# Fitting a minibinder to a tapeworm SCP domain

The surface this binder covers runs along an exposed β-strand of the target and spreads onto the neighboring helices and loops. The target is an SCP domain-containing protein from the tapeworm family Diphyllobothriidae, and the binder is a 71-residue miniprotein. Nothing here was measured: all structures and effects on binding come from a model.

Target sequence: MKYFFFPRARAWHGCKPLVFDEDLAIGALRHAREIIRRKNMHHSPAKDYGENLFLKEGKPGIRVHGAEATQAWYAEVADYDFNQDVQLPCVRFLLCLEGHFSQCIWTDTKRAGFAVASTPDGTIKVVVAQYKPPGNYIGQWIEKVPAPLNGQKPHPKPSDLSELTTLTMEWGIV

Starting binder: DIVEVEHSFENVRRAARKLVREELEKTGKTYVEMNLAFKDKDGYIFARAILTLFKDGSSEFILMVPRIFKQ

Predicted structure:
Amino acid sequence: MKYFFFPRARAWHGCKPLVFDEDLAIGALRHAREIIRRKNMHHSPAKDYGENLFLKEGKPGIRVHGAEATQAWYAEVADYDFNQDVQLPCVRFLLCLEGHFSQCIWTDTKRAGFAVASTPDGTIKVVVAQYKPPGNYIGQWIEKVPAPLNGQKPHPKPSDLSELTTLTMEWGIV
Amino acid sequence: DIVEVEHSFENVRRAARKLVREELEKTGKTYVEMNLAFKDKDGYIFARAILTLFKDGSSEFILMVPRIFKQ
């Protein structure tokens, strides 16, 4: 059985769900561990996939709950302007990172893989998601990131994203 | 707030912690959460940080980084 990511969230934008890709998940886990090893929040070197990064740091025993990473990435929709290219100067000065959201909803992206890694002392967790084909090409946001079909920005519940989060936890817990 | 820094995780952490400390001193609050965006010299947003300080003195730091293809 194939796993699908963002079935409800992508459907709100008229996009098909992402299909789970085991190679992307393995690569995401490797890179989540590399971020931890290097203590540096950096993108992996290969350029043939998109990538979202999430790091949470706190007291020992800190958790990344449910759909927390995916919800944080998708929540950028609240400030997203579907009629403007995100890299335009006025948008860049007024809006925070929308590039996580735009990768989640990128029309051409078909496959994704997700993983979680933790430091041994439990103070840092890193979530990495990788996407193929990659999104977030400058100049393509208006075309490739469709507005919600009903004209209203969604406010997703964790259950709207739960399939992704559940799989991520299963793959990241070893 | 949008903050310009050299493209490194440590510069983002340092800048975020400085800004939250200043907000605590300015307002006198015991709990602060700040959402910050960071841009590089070309004007592209490359990181978003959320730093939360709690009443018991503990903190949580969240950092998110998207991938953008400039060409």
């Amino acid at each position: 059985m194939k796993y699908f990511f963002f079935p409800r969230a992508r459907a709100w934008h008229g996009c098909k769900p992402l299909v789970f890709d085991e190679d992307l998940a393995i690569g995401a886990l490797r890179h989540a561990r590399e971020i931890i090893r290097r203590k540096n929040m950096h993108h992996s070197p290969a350029k043939d996939y998109g990538e979202n990064l999430f790091l949470k740091e706190g007291k020992p025993g800190i958790r990344v709950h449910g759909a927390e990473a995916t919800q944080a990435w998708y929540a950028e929709v609240a400030d997203y302007d579907f009629n403007q290219d995100v890299q335009l100067p006025c948008v860049r000065f007024l809006l925070c990172l929308e590039g996580h959201f735009s990768q989640c909803i990128w029309t051409d992206t078909k496959r994704a893989g997700f993983a979680v890694a933790s430091t041994p002392d439990g103070t840092i967790k890193v979530v990495v998601a990788q996407y193929k084909p990659p999104g977030n090409y400058i100049g393509q946001w208006i075309e490739k990131v469709p507005a919600p079909l009903n004209g209203q920005k969604p406010h997703p519940k964790p259950s709207d994203l739960s399939e992704l989060t559940t799989l991520t936890m299963e793959w990241g817990i070893v | 707030d949008i903050v310009e820094v050299e493209h490194s995780f440590e510069n983002v952490r340092r800048a975020a912690r400085k800004l939250v400390r200043e907000e605590l001193e300015k307002t006198g609050k015991t709990y602060v959460e700040m959402n910050l965006a960071f841009k590089d010299k070309d004007g592209y947003i490359f990181a978003r940080a959320i730093l939360t300080l709690f009443k018991d003195g503990s903190s949580e730091f969240i950092l998110m980084v998207p991938r953008i293809f400039k060409q």

The binder's fourth strand pairs with target residues Leu53 to Glu57, and its tail continues toward the target loop around Asn136. Each design is made from, and compared with, the best so far, called the parent. Changed residues always belong to the binder, and the partners they touch belong to the target.

## 1. Arg13Lys and Phe69His

Arg13, in the binder's helix, forms a salt bridge with Glu57. Phe69, in the tail, lies against Lys47, Pro134 and Tyr137. Do Arg13Lys and Phe69His impair binding?

Prediction: No; binding is left intact, and the parent stays. Lys13 keeps the salt bridge. His69 still touches Pro134 and Tyr137 and adds hydrogen bonds to the backbone of Lys47, Tyr49 and Gly135, while binder Arg67 gains a salt bridge with Glu51. Keeping a positive charge and a flat ring probably preserves what matters.

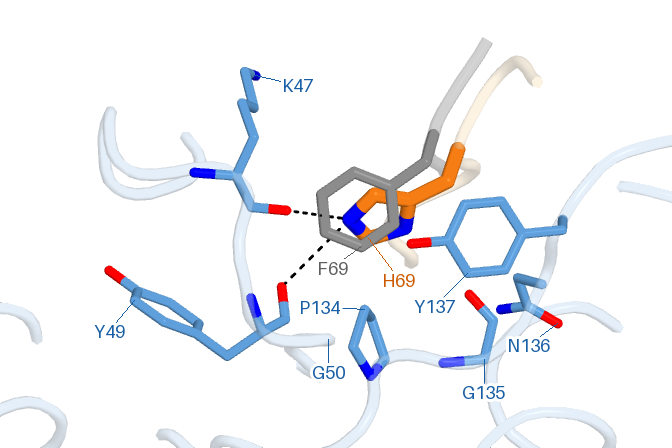
Phe69His (old side chain gray, new one orange) among target residues in blue, including Lys47, Tyr49, Pro134 and Tyr137. Throughout, dashed lines are the polar contacts of just the one model drawn; the text follows the consensus of the predictions, so the two can differ.

## 2. Asp56Asn

Asp56, in a binder loop, forms a salt bridge with Lys59. Is Asp56Asn an upgrade?

Prediction: No, more of a sidegrade, so it is not kept. Uncharged Asn56 has no lasting partner, though binder Phe69 picks up Tyr49. The lost bridge may be worth little, as is common where water competes for the charges.

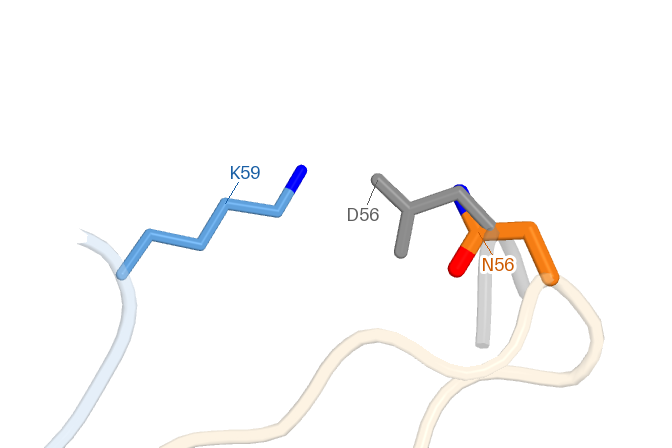
Asp56Asn beside target Lys59.

## 3. Arg67Phe and Gln71Tyr

Arg67, early in the tail, rests against His43, Gly50 and Glu51 and hydrogen-bonds to the backbone of Ser44, Ala46 and Tyr49. Gln71 only grazes Tyr137. True or false: with Arg67Phe and Gln71Tyr, the design binds less tightly than the parent.

Prediction: True, by a wide margin, and it is discarded. The model finds no reliable placement, so new contacts cannot be read. Arg67Phe is the likelier cause, since a phenyl ring cannot donate hydrogen bonds to backbone carbonyls, but the changes are not separated.

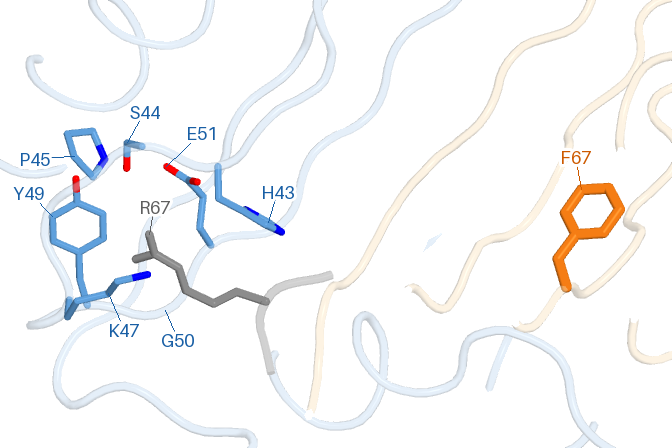
Arg67Phe, laid onto the parent's pose, near target His43, Ser44, Tyr49 and Glu51.

## 4. Ile62Val

Ile62, on the binder's fourth strand, leans on Phe54 and Lys56. Evaluate the effect of Ile62Val on affinity.

Prediction: No discernible effect, and the parent stands. Val62 reaches the same partners. Both side chains are β-branched and suit a strand, and isoleucine's extra carbon appears dispensable.

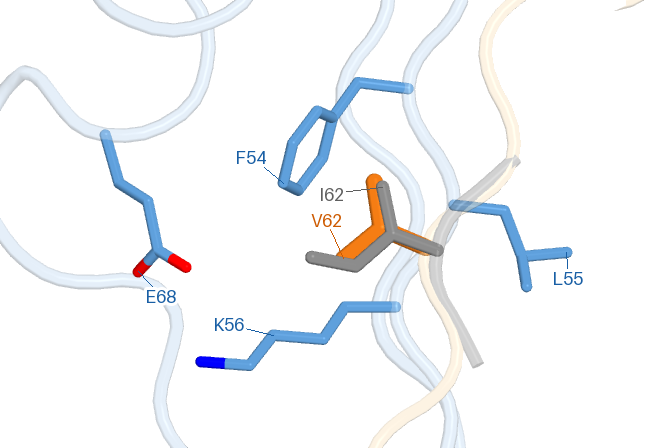
Ile62Val with target Phe54, Leu55, Lys56 and Glu68.

## 5. Glu60Gln

Glu60, on the same strand, forms a salt bridge with Lys56 and touches the target's own Ile62. Does Glu60Gln impair binding?

Prediction: No; binding holds level, and the parent is retained. Gln60 lies against Lys56 and hydrogen-bonds to it, which seems an adequate substitute for the charge pair.

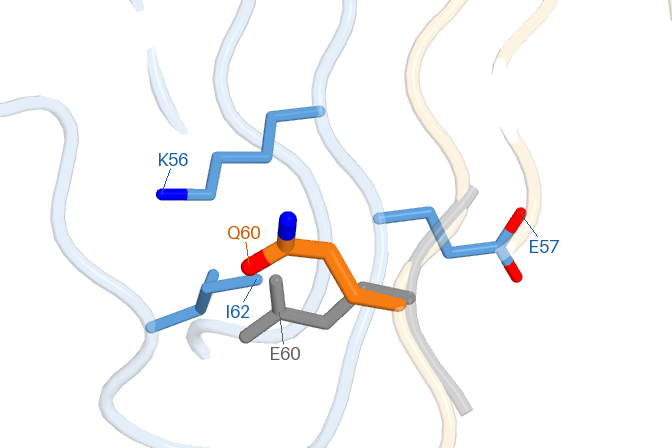
Glu60Gln near target Lys56, Glu57 and Ile62.

## 6. Ser59Asn

Ser59, also on the fourth strand, only brushes Glu57, Gly58 and Lys59. Is Ser59Asn an upgrade?

Prediction: No, a sidegrade, and it is set aside. Asn59 skims Glu57 and Gly58, probably too lightly to matter. Elsewhere, binder Asp42 gains a backbone hydrogen bond to Arg92 and binder Pro66 meets Cys96, without evident benefit.

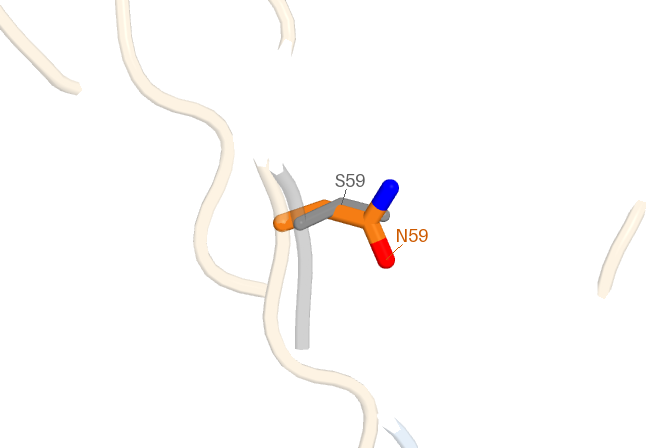
Ser59Asn, with no target residue near enough to be drawn.

## 7. Ile2Phe and Arg67His

Ile2, near the binder's N-terminus, touches Phe93. Arg67 hydrogen-bonds to the backbone of Ser44, Ala46 and Tyr49. True or false: with Ile2Phe and Arg67His, the design binds less tightly than the parent.

Prediction: True, it binds less tightly and is dropped. Phe2 makes no stable contact. His67 still touches His43 and Glu51 but loses the bonds to Ser44, Ala46 and Tyr49, probably because it is too short. Either change could contribute.

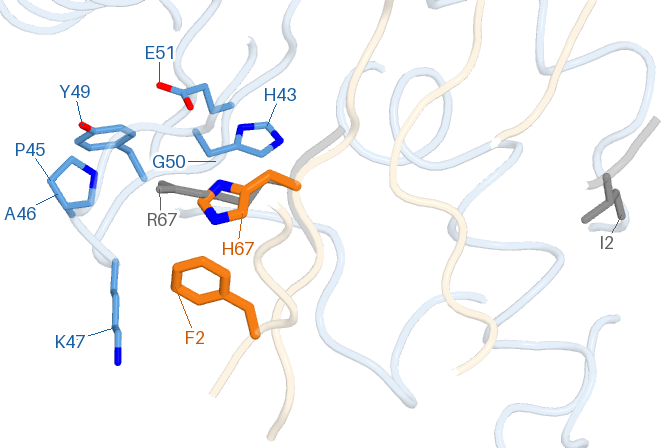
Arg67His, made together with Ile2Phe, near target His43, Ala46, Tyr49 and Glu51.

## 8. Phe46Trp and Ala47Gly

Phe46 and Ala47 sit on the binder's third strand, and neither touches the target consistently. Evaluate the effect of Phe46Trp and Ala47Gly on affinity.

Prediction: Affinity increases, and this design becomes the parent. Neither new residue makes a steady contact, and the only addition is distant, between binder Phe69 and Tyr49. The contacts do not explain the gain, and neither change can be credited alone.

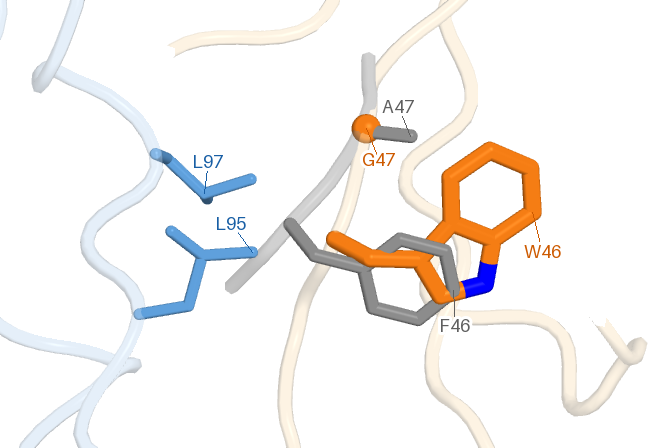
Phe46Trp and Ala47Gly near target Leu95 and Leu97.

## 9. Ala37Leu

Ala37, on the binder's second strand, just reaches Leu97. Does Ala37Leu impair binding?

Prediction: No; binding is about the same, so Ala37 stays. Leu37 settles against Leu97, but binder Ile45 loses that partner, suggesting that one hydrophobic contact merely replaces another. Farther off, binder Phe9 gains a backbone bond with Lys39, and Phe69 leaves Tyr49.

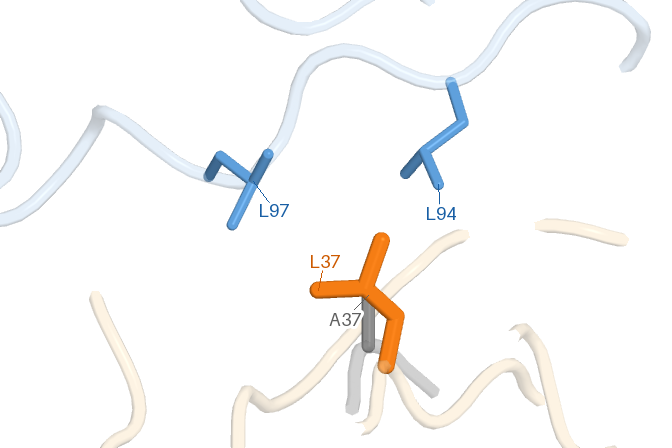
Ala37Leu beside target Leu94 and Leu97.

## 10. Tyr44Asn and Phe69His

In this parent, Tyr44 on the third strand touches Phe93, and Phe69 sits among Lys47, Tyr49, Pro134 and Tyr137. Is Tyr44Asn with Phe69His an upgrade?

Prediction: No, a downgrade, and it is rejected. Asn44 loses hold of the target, while His69 makes the same hydrogen bonds as in design 1. Since His69 was tolerated there, the lost aromatic contact at 44 may contribute, alone or in combination.

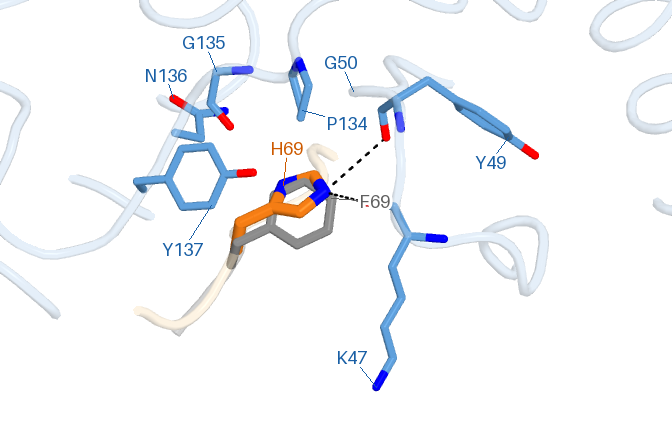
Phe69His among target Lys47, Tyr49, Gly135 and Tyr137.

## 11. Tyr44Asn and Arg48Lys

Tyr44 touches Phe93. Arg48, on the same strand, forms a salt bridge with Glu76 and a hydrogen bond to the Leu97 backbone. True or false: with Tyr44Asn and Arg48Lys, the design binds less tightly than the parent.

Prediction: False; binding is roughly equal, and the parent remains. Lys48 keeps both interactions and also rests against Leu97. Asn44 again has no partner, so losing Tyr44 is not always costly. Design 10 may reflect its particular combination, or Lys48 may compensate here.

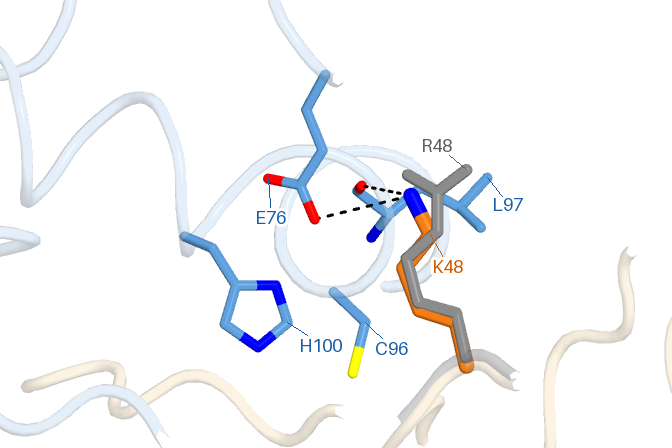
Arg48Lys near target Glu76, Cys96, Leu97 and His100.

## 12. Arg67His and Lys70His

Arg67 reaches the backbone of Ser44, Ala46 and Tyr49, while Lys70, farther along the tail, touches Ile138. Evaluate the effect of Arg67His and Lys70His on affinity.

Prediction: Affinity decreases, so neither change is kept. His70 preserves the Ile138 contact, but His67 again misses those backbone groups. Their loss, shared with design 7, is the likeliest explanation.

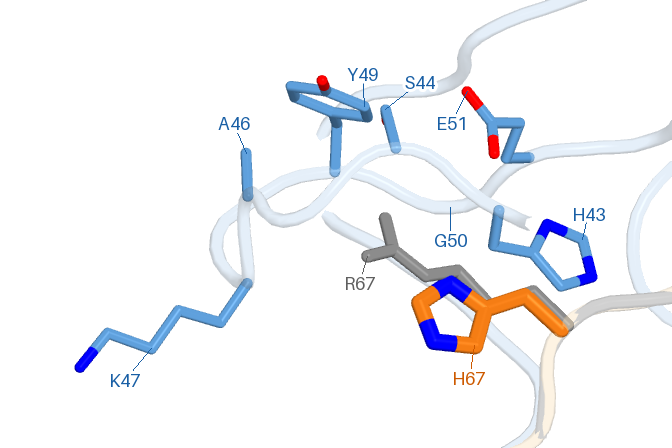
Arg67His near target His43, Ser44, Ala46, Tyr49 and Glu51.

## 13. Pro66Tyr

Pro66, at the end of the fourth strand, lies against Gly99 and His100, and its backbone hydrogen-bonds to His43. Does Pro66Tyr impair binding?

Prediction: No, it improves binding greatly, giving a new parent. Tyr66 keeps those contacts, reaches Leu97 and hydrogen-bonds to the Cys96 backbone. Binder Ile2 also meets Leu97, and binder Glu4 engages Arg92 and Phe93, although Phe9 leaves Leu55 and Ile45 leaves Leu97. The long ring with its polar tip probably fills space that proline cannot reach.

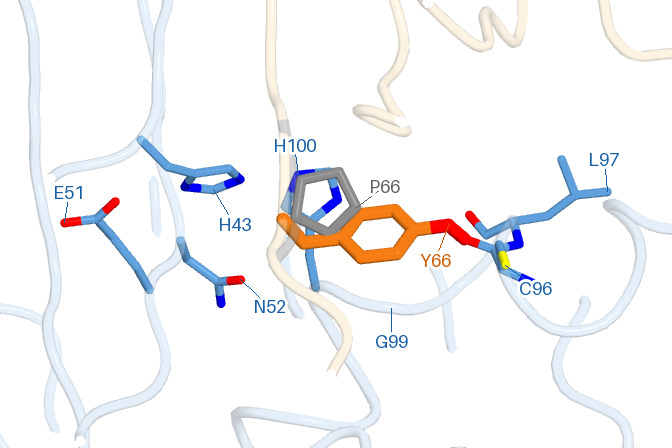
Pro66Tyr with target His43, Cys96, Leu97, Gly99 and His100.

## 14. Arg48Lys and Lys70His

Arg48 pairs with Glu76 and bonds to the Leu97 backbone, while Lys70 now only grazes Ile138. Is Arg48Lys with Lys70His an upgrade?

Prediction: No, another sidegrade, and the parent is unchanged. Lys48 keeps the salt bridge but not the backbone bond, His70 rests on Ile138, and binder Tyr66 slips off Leu97. Positive charge seems sufficient at 48, and the tolerance of His70 further implicates His67 in design 12.

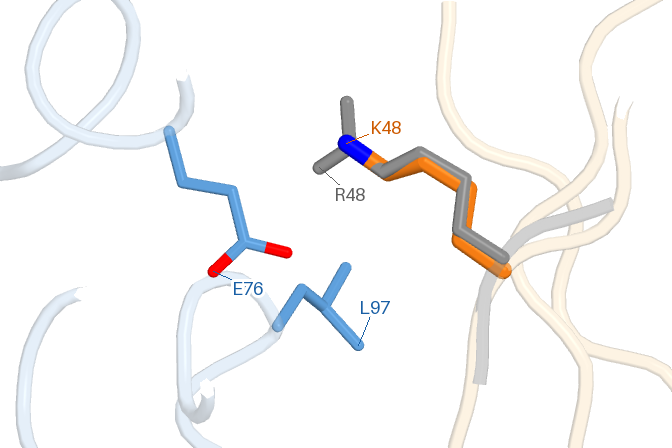
Arg48Lys beside target Glu76 and Leu97.

## 15. Tyr44Asn and Tyr66Pro

Tyr44 touches Phe93. Tyr66 bonds to the Cys96 backbone and lies against Leu97, Gly99 and His100. True or false: with Tyr44Asn and Tyr66Pro, the design binds less tightly than the parent.

Prediction: True, far less tightly, so the parent is kept. Asn44 has no partner, Pro66 reaches neither Cys96 nor Leu97, and binder Ile2 and Glu4 lose their new contacts. This mirrors design 13, so the return to proline probably accounts for most of the loss.

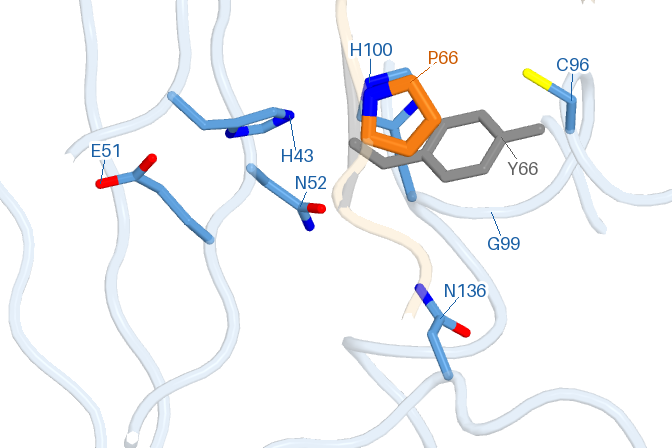
Tyr66Pro near target His43, Cys96, Gly99 and His100.

## What this target wants

The best overall is design 13, which carries Phe46Trp, Ala47Gly and Pro66Tyr. It is predicted to bind far better than the start, with a confidently modelled interface in which Trp46 now touches Phe93.

Final binder: DIVEVEHSFENVRRAARKLVREELEKTGKTYVEMNLAFKDKDGYIWGRAILTLFKDGSSEFILMVYRIFKQ

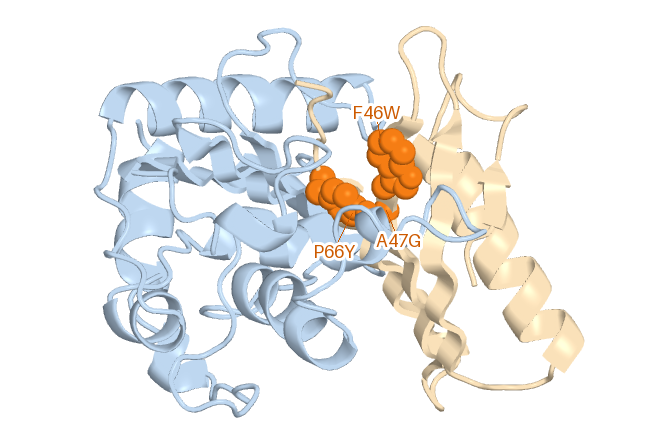
The final complex, with the target pale blue, the binder pale orange and side chains that differ from the start as orange spheres.

The predictions favor a binder strand paired with target Leu53 to Glu57, with hydrophobic side chains from binder positions 61 to 65. These include Met64, set among target Phe54, Ala72, Trp73 and His100, although only position 62 was varied. At 66 they favor tyrosine, reaching target Cys96 and Leu97, and at 67 a long hydrogen-bond donor, arginine, for the backbone of the target's Ser44 to Tyr49 loop. Trp46 and Gly47 are favored as a pair, for unclear reasons.

Elsewhere the model is more permissive. Arginine or lysine serves at binder positions 13 and 48, opposite target Glu57 and Glu76, while the negative charges at 56 and 60 appear optional. A flat ring suits 69, with phenylalanine the safer choice. The predictions argue against returning to proline at 66, replacing Arg67 with histidine or phenylalanine, and combining Asn44 with His69.